# Designing a minibinder against Flavobacteriales thymidine kinase

The site on this thymidine kinase from Flavobacteriales mixes greasy and polar chemistry. Methionine, isoleucine and phenylalanine side chains lie among amides and charged groups, so a binder has to cover the former without stranding the latter away from water. Changes to a helical 94-residue minibinder were tried in turn, each variant being built on and compared with the current lead. All structures and outcomes here were computed, and none was checked by experiment.

Target sequence: MVYILTGDIQTGKSYALNAWLKNKSNVVGLLSLCNTDGTRNFTDIRNKQTFSMHANDKDTEEQKIYVGRFIFSKLAFEMANSIIQFEVHQTDYTYLIVDELGKLELKQSGLYVSTRKLATKFEGETNTHLILVVRSALLDQVIEHYNLKPHKILHKADLKLL

Starting binder, the first lead: MTKEDAYYLIIYAETRISLGNITFEEFRAMRGVFREAIREMAAEKDRELVERLMEVIHLIGRKAREEPGITERKRREVLEALRVLDRVADEGMS

In silico complex, binder last:
Amino acid sequence: MVYILTGDIQTGKSYALNAWLKNKSNVVGLLSLCNTDGTRNFTDIRNKQTFSMHANDKDTEEQKIYVGRFIFSKLAFEMANSIIQFEVHQTDYTYLIVDELGKLELKQSGLYVSTRKLATKFEGETNTHLILVVRSALLDQVIEHYNLKPHKILHKADLKLL
Amino acid sequence: MTKEDAYYLIIYAETRISLGNITFEEFRAMRGVFREAIREMAAEKDRELVERLMEVIHLIGRKAREEPGITERKRREVLEALRVLDRVADEGMS
């Protein structure tokens, strides 16, 4: 089944996911969490490991992705894409989380390489589920860009039903 | 399995090495998909990609055998799995 978890900026979607998965043993994928200082990290759910999304001062311009005021690391996104693609080959989970699809993915950058055909692998599945996290402002664009036909929309309060 | 998929498997293994210690269970989780990738890239005669896949999975296997408290049975299982992967690569490239 394909689920889309949506809501406005700062509704706490990633924090709700993080709280929800603590009571689960069958969840894998990728989280993107914002720290109190405004910096962002990726988290590998399976391995419980966290790494920075941001470029550092020693990165070259070719190693950087500019998004508004943020300067992200291409290597961090390669690592994130590798995590998602690895999980596609595994069978020991019920939920695969991709947090978050946004403006980069609408430009076929960011997480797009691992996610562009991901939904089709889950559309007919009854025992394994994909949860895509998308801001409400971008929801219609993401649905169209990814051609998401069979899906169910969730808000953070709906996680208790899973 | 595409060449792009195989490149991302190499990146995944490198990511695991960069983020922490490698366990026997992590090696076990990787061996199946690496076997498939090696077989398919060898069938396409992509020597460079086969060599990179083999190099990184052997490194993962070496680190997994260094896991604190690993049993001799598990260590031998890693070595045997690596020998199977070597044979898959050799047979496919022949």
């Amino acid at each position: 089944m394909v689920y889309i978890l949506t809501g406005d900026i700062q509704t706490g979607k990633s924090y709700a996911l993080n709280a929800w998965l603590k009571n689960k043993s069958n969840v894998v994928g990728l989280l993107s969490l914002c720290n109190t200082d405004g910096t962002r990290n990726f988290t590998d759910i399976r391995n419980k490991q966290t790494f920075s999304m941001h470029a550092n001062d020693k990165d070259t311009e070719e190693q950087k992705i500019y998004v508004g005021r943020f300067i992200f690391s291409k290597l961090a996104f390669e690592m994130a894409n590798s995590i998602i693609q690895f999980e596609v080959h595994q069978t020991d989970y019920t939920y695969l989380i991709v947090d978050e699809l946004g403006k980069l993915e609408l430009k076929q950058s960011g997480l797009y390489v691992s996610t562009r055909k991901l939904a089709t692998k889950f559309e007919g599945e009854t025992n394994t589920h994909l949860i895509l996290v998308v801001r409400s402002a971008l929801l219609d664009q993401v649905i169209e860009h990814y051609n998401l036909k069979p899906h169910k929309i969730l808000h953070k309060a709906d996680l208790k039903l899973l | 399995m595409t060449k792009e998929d195989a490149y991302y498997l190499i990146i995944y293994a490198e990511t695991r090495i960069s983020l922490g210690n490698i366990t026997f269970e992590e090696f076990r989780a990787m061996r199946g998909v690496f076997r498939e990738a090696i077989r398919e890239m060898a069938a396409e005669k992509d020597r460079e990609l086969v060599e990179r896949l083999m190099e990184v999975i052997h490194l993962i296997g070496r680190k997994a055998r260094e896991e604190p408290g690993i049993t001799e049975r598990k260590r031998r299982e890693v070595l045997e799995a690596l020998r199977v992967l070597d044979r898959v690569a050799d047979e496919g490239m022949s």

## 1. P68E

Binder P68 sat in a loop, with no lasting contact with the target. Replacing it with glutamate was predicted to be tolerated. E68 also stayed clear of the target, and this loop could apparently accept a flexible, charged residue. The change was not kept.

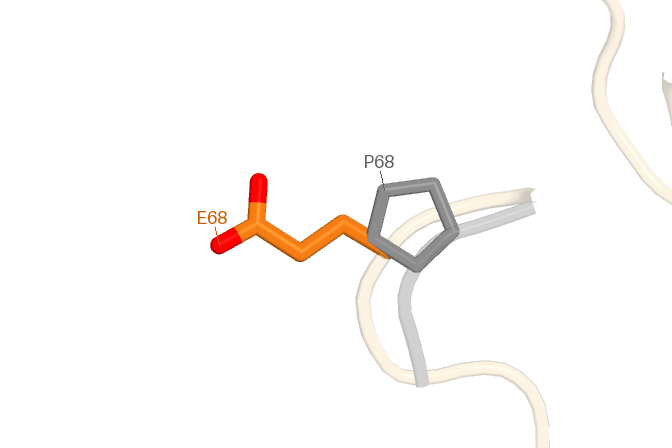
P68E with no target residue close enough to draw; close-ups show the old side chain in gray, the new one in orange and target residues in blue. Throughout, dashed lines are the polar contacts of just the one model drawn; a bond that most other predictions lack is treated as absent in the text.

## 2. D5T

D5, near the start of the binder's first helix, only grazed target Q85. With threonine there, predicted affinity fell sharply. T5 brushed target Q85 and H89, and binder L9 settled against target F86, but binder L19 left target F51 and M79. The helix may have shifted. Aspartate's negative charge can stabilize the beginning of a helix, and threonine lacks it.

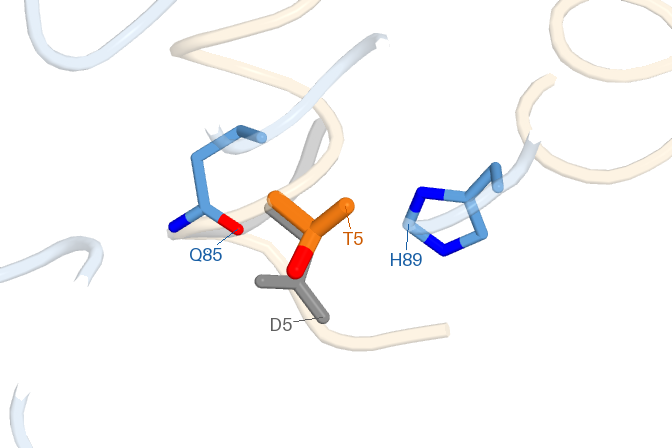
D5T with target Q85 and H89.

## 3. Y12Q

Y12, in the middle of helix 1, lay against target S82, I83 and F86 and hydrogen-bonded to target N47. The glutamine variant ranked far lower, and no reliable binding arrangement emerged. Glutamine can form hydrogen bonds, but it probably could not replace the broad ring covering this largely hydrophobic patch.

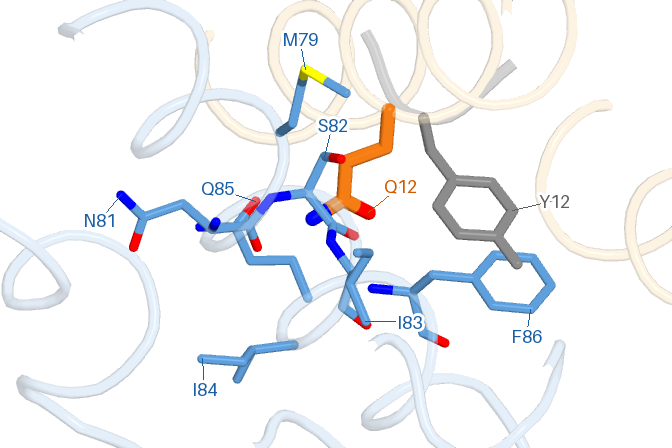
Y12Q laid onto the current lead's pose, with target residues including S82, I83 and F86.

## 4. T15I/E26I

Binder T15 in helix 1 rested on target M79, while E26 in helix 2 lightly touched target N47. Isoleucine at both positions was predicted to be very damaging. I15 kept the M79 contact and I26 leaned on N47, but binder L19 lost its backbone hydrogen bond to target Q49 and its contact with target F51. Extra bulk at position 15 may have displaced the end of the helix, although the effects of the two changes could not be separated.

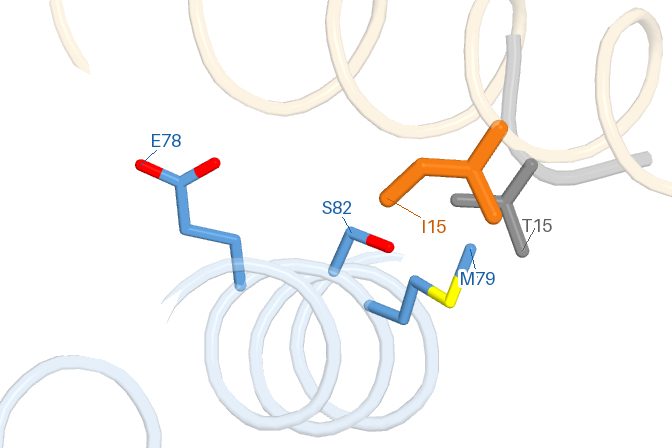
T15I with target E78, M79 and S82.

## 5. Y8N/L19W

Both positions belong to helix 1. Y8 spread across target E78, N81, S82, Q85 and V113, while L19 met target Q49, F51 and M79 and made a backbone hydrogen bond to Q49. Predicted affinity dropped steeply for this pair.

N8 reached only Q85, to which it hydrogen-bonded. W19 lay against target D44, Q49 and F51, and binder R16 lost its hydrogen bond to Q49. Giving up the tyrosine's wide coverage was a plausible cause, but crowding by the tryptophan could also have contributed.

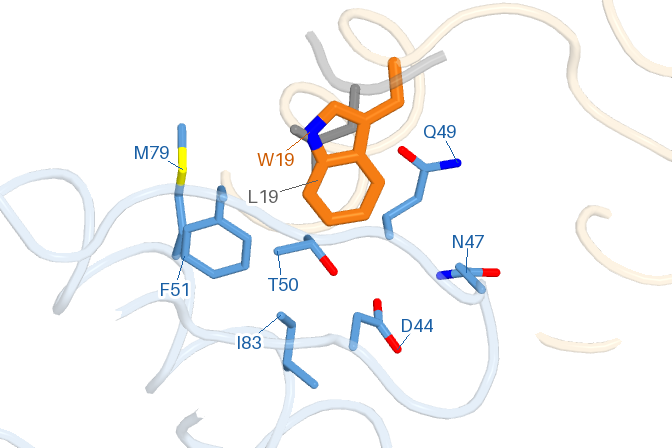
L19W with target residues including D44, Q49, F51 and M79.

## 6. R16N/L19Y

Binder R16, in helix 1, formed a salt bridge with target D44, lay along target N47 and hydrogen-bonded to target Q49. Its neighbor L19 covered target Q49, F51 and M79. This variant ranked about level with the current lead and was not adopted. N16 hydrogen-bonded to N47, and Y19 touched only Q49. This end of the interface seemed adaptable, since the salt bridge and the F51 contact could both go, at least in this combination.

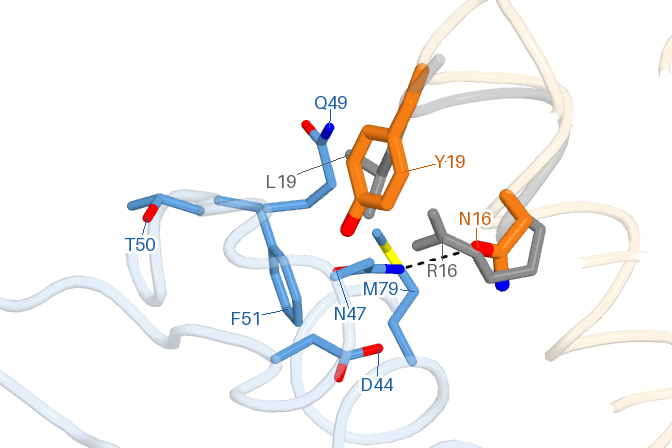
R16N/L19Y with target residues including D44, N47, Q49 and F51.

## 7. Y12W

Tryptophan replaced the binder tyrosine that covered target S82, I83 and F86 and bonded to target N47. The change was predicted to be severely damaging, and the complex could not be modelled with confidence. An aromatic ring alone was evidently insufficient. The wider indole may not have fitted the space that tyrosine occupied.

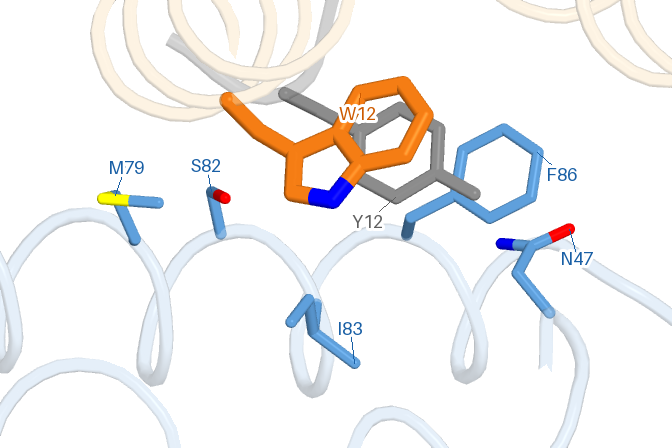
Y12W laid onto the current lead's pose, with target N47, M79, S82, I83 and F86.

## 8. Y12I

Binder Y12, with its ring against target S82, I83 and F86, was changed to isoleucine. Predicted affinity fell a long way, again without a dependable placement of the binder. Isoleucine is hydrophobic, but short and branched. With polar, larger and aliphatic replacements all faring poorly, the position appeared to need tyrosine's particular length and flat shape, and perhaps its hydroxyl.

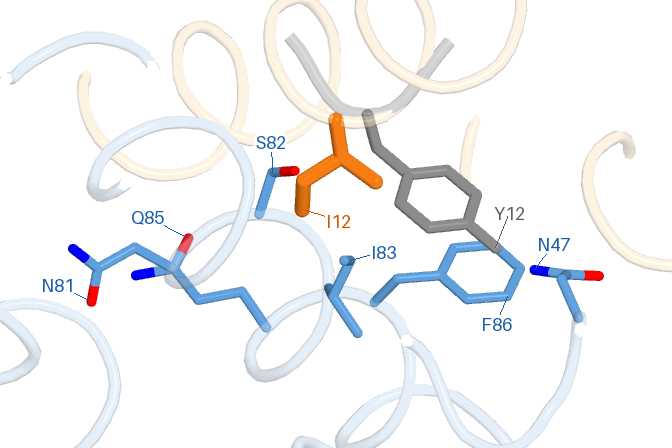
Y12I laid onto the current lead's pose, with target residues including N47, S82, I83 and F86.

## 9. M41Q

M41 in the binder's second helix had no persistent contact with the target. With glutamine in its place, the design ranked lower. Q41 made no such contact either, though binder L19 came away from target M79. The contacts offered little explanation; a polar side chain may have disturbed the packing among the binder's own helices.

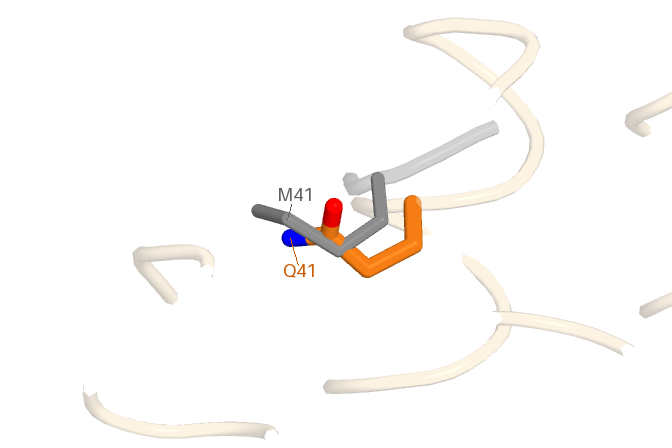
M41Q with no target residue close enough to draw.

## 10. E26I/M30S

In helix 2, E26 skimmed target N47 and M30 rested on target F86. The two changes together were predicted to be tolerated, but were not carried forward. I26 lay against N47, while S30 only just reached F86. Binder A29 now met F86 and the backbone of binder G20 bonded to target Q49, possibly compensating, while binder R16 lost its contact with N47. Because E26I was acceptable here, T15I became the likelier cause of the drop in variant 4, though it was not tested alone.

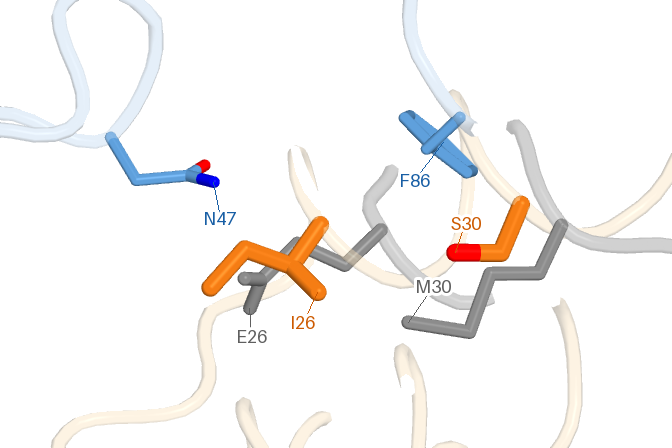
E26I/M30S with target N47 and F86.

## 11. L9V

L9 in helix 1 made only marginal contact with target F86. Shortening it to valine lowered predicted affinity. V9 no longer reached the target, and a new hydrogen bond from binder D5 to target Q85 did not make up the difference. Valine is smaller than leucine and less suited to helices, so it may have weakened both the helix and the rim around F86.

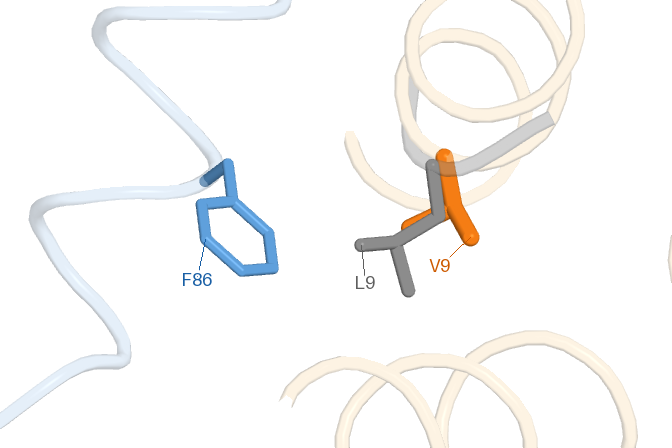
L9V with target F86.

## 12. S18F/M54K

S18, near the end of helix 1, grazed target M79, and M54 in helix 3 lay away from the interface. The pair was predicted to be advantageous, and this variant became the current lead.

F18 settled against M79, the backbone of binder G20 hydrogen-bonded to target Q49, and K54 remained out of contact. Aromatic rings pair well with methionine, which made F18 a plausible contributor. An indirect benefit from K54 was also possible, as neither change was tried alone.

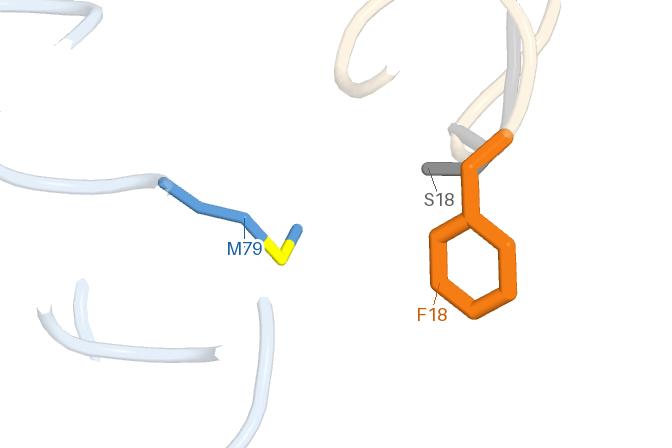
S18F with target M79.

## 13. D5N

Binder D5, still in slight contact with target Q85, was changed to asparagine. The variant ranked far below the new lead. N5 brushed Q85 much as aspartate had, but binder F18 came off target M79. Asparagine keeps nearly the same shape while removing the charge, so this result, like D5T, suggested that the negative charge mattered.

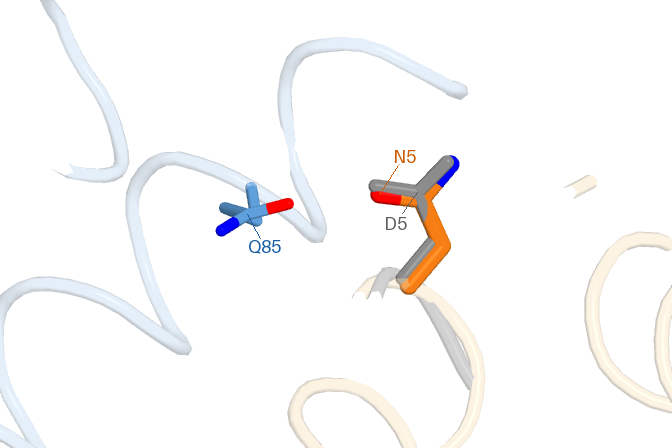
D5N with target Q85.

## 14. E26D

In the current lead, E26 of helix 2 hydrogen-bonded to target N47. Predicted affinity rose with aspartate, and this variant took over as the lead, retaining S18F/M54K.

The shorter D26 had no lasting target contact, and binder L19 lost both its backbone bond to target Q49 and its contact with target M79. These losses did not explain the gain. They did suggest that losing the same L19 contacts was not by itself the reason that earlier variants had ranked lower.

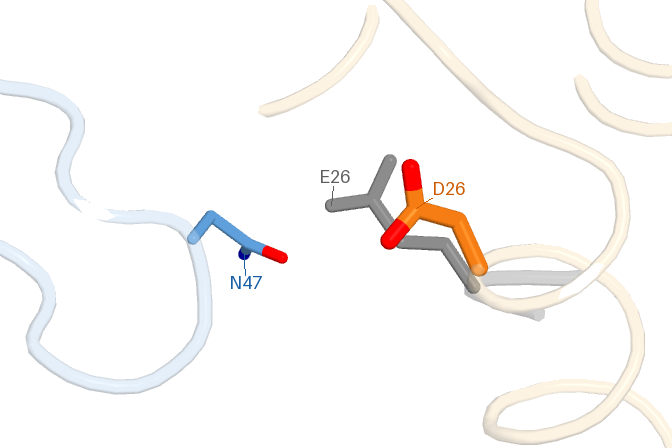
E26D with target N47.

## 15. D5L/N21S

Binder D5 lightly touched target Q85, and N21, in the loop after helix 1, did the same with target Q49. This combination was predicted to be highly damaging, and it gave no trustworthy model of the complex. Removing the charge at position 5 fitted the pattern of D5T and D5N, but a loop disturbed by N21S could not be ruled out.

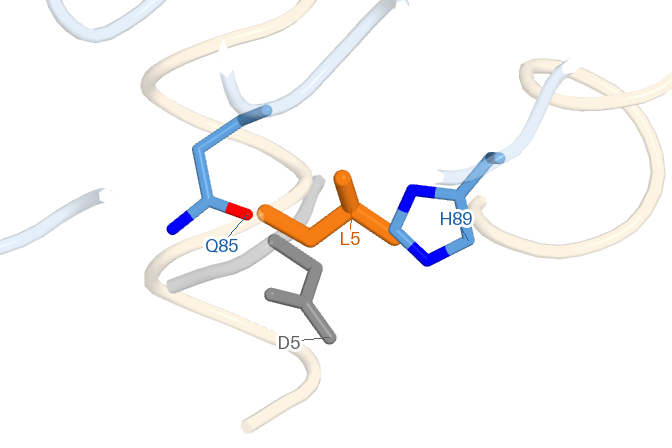
D5L with target Q85 and H89.

## 16. I11Y

I11 in helix 1 sat against target S82. The tyrosine variant ranked much lower. Y11 kept only a glancing contact with S82, while binder D5 came to rest on target H89. The long, rigid ring probably fitted poorly where the compact isoleucine had sat, and may have tilted the helix.

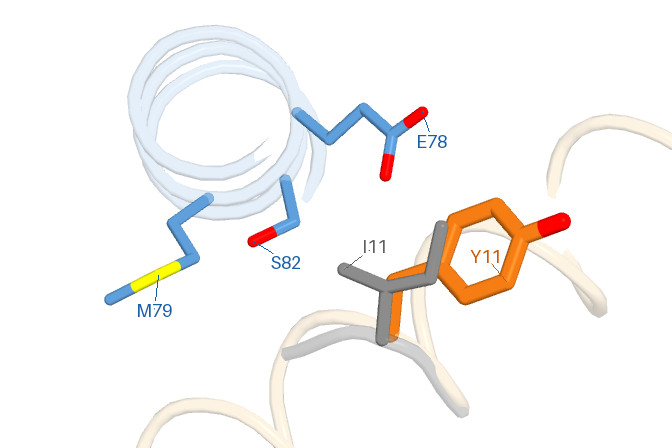
I11Y with target E78, M79 and S82.

## 17. D5E

Glutamate replaced binder D5, at the fringe of target Q85. Predicted affinity was essentially unchanged, and the lead kept its aspartate. E5 likewise only skimmed Q85, while binder Y12 regained a hydrogen bond to target N47 and binder L19 returned to target M79. This was the only tolerated replacement at position 5 and the only acidic one, which supported the inference that charge mattered more than length.

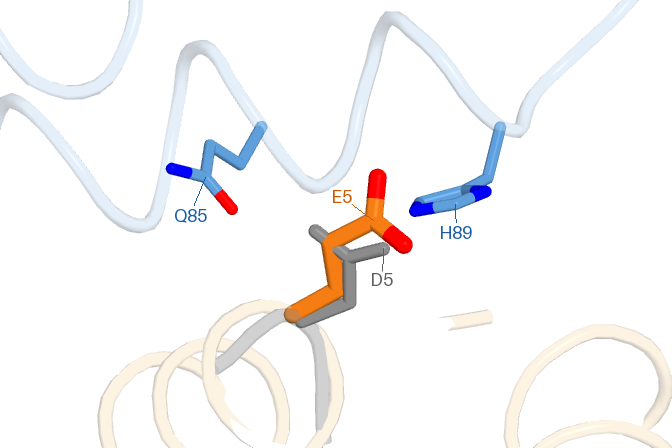
D5E with target Q85 and H89.

## 18. F18W

In the current lead, F18 at the end of helix 1 was only in light contact with target M79. Tryptophan was predicted to be tolerated and was not adopted. W18 held no consistent contact with the target, so a direct contact from this position to M79 appeared dispensable by this stage.

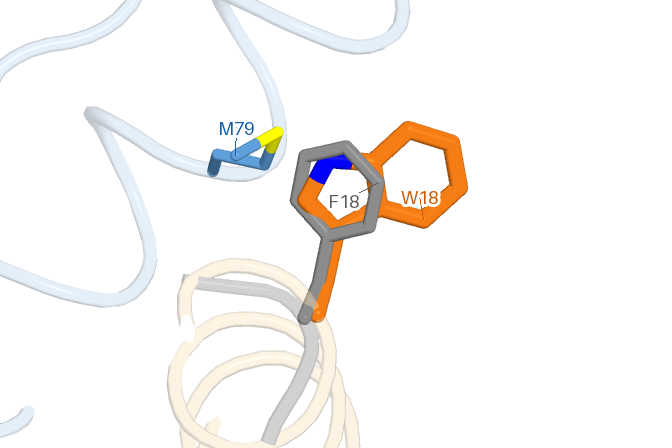
F18W with target M79.

## The final design

The best design overall was variant 14, carrying S18F/E26D/M54K. It ranked far higher than the starting binder, and its interface was predicted with confidence.

Final sequence: MTKEDAYYLIIYAETRIFLGNITFEDFRAMRGVFREAIREMAAEKDRELVERLKEVIHLIGRKAREEPGITERKRREVLEALRVLDRVADEGMS

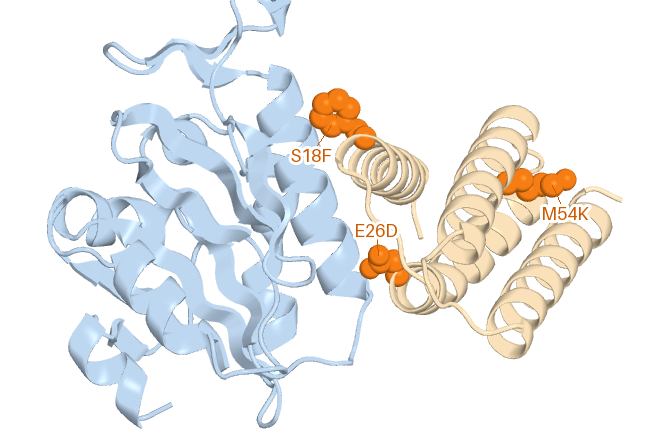
The whole final complex, with the target in pale blue, the binder in pale orange and the side chains that differ from the start as orange spheres.

## What this target wants from a binder

In the final model, binder helix 1 carried most of the interface. Y8 covered target N81, S82, Q85 and V113, I11 met target S82, Y12 lay over target S82, I83 and F86, and T15 rested on target M79. At one end, binder E4 formed a salt bridge with target R116, and binder M1 touched target H89. At the other, binder R16, L19 and the G20 backbone gathered around target Q49, with R16 also against target N47 and L19 against target F51. Helix 2 added M30 and V33 on target F86.

On the binder, the predictions favored tyrosine at 12, an acidic residue at 5, isoleucine over tyrosine at 11, leucine over valine at 9 and methionine over glutamine at 41. They also supported keeping the broad ring at 8 and the small threonine at 15, though only through paired changes. Aspartate was preferred to glutamate at 26, and phenylalanine at 18 was favored together with lysine at 54. Positions 16, 19 and 30 allowed some variation in particular combinations.

The predictions argued against replacing Y12, neutralizing position 5 or adding bulk along the middle of the helix 1 binding face. They also argued against judging a change by its contacts alone, since a residue that scarcely reached the target proved sensitive, while a variant that gave up hydrogen bonds ranked higher.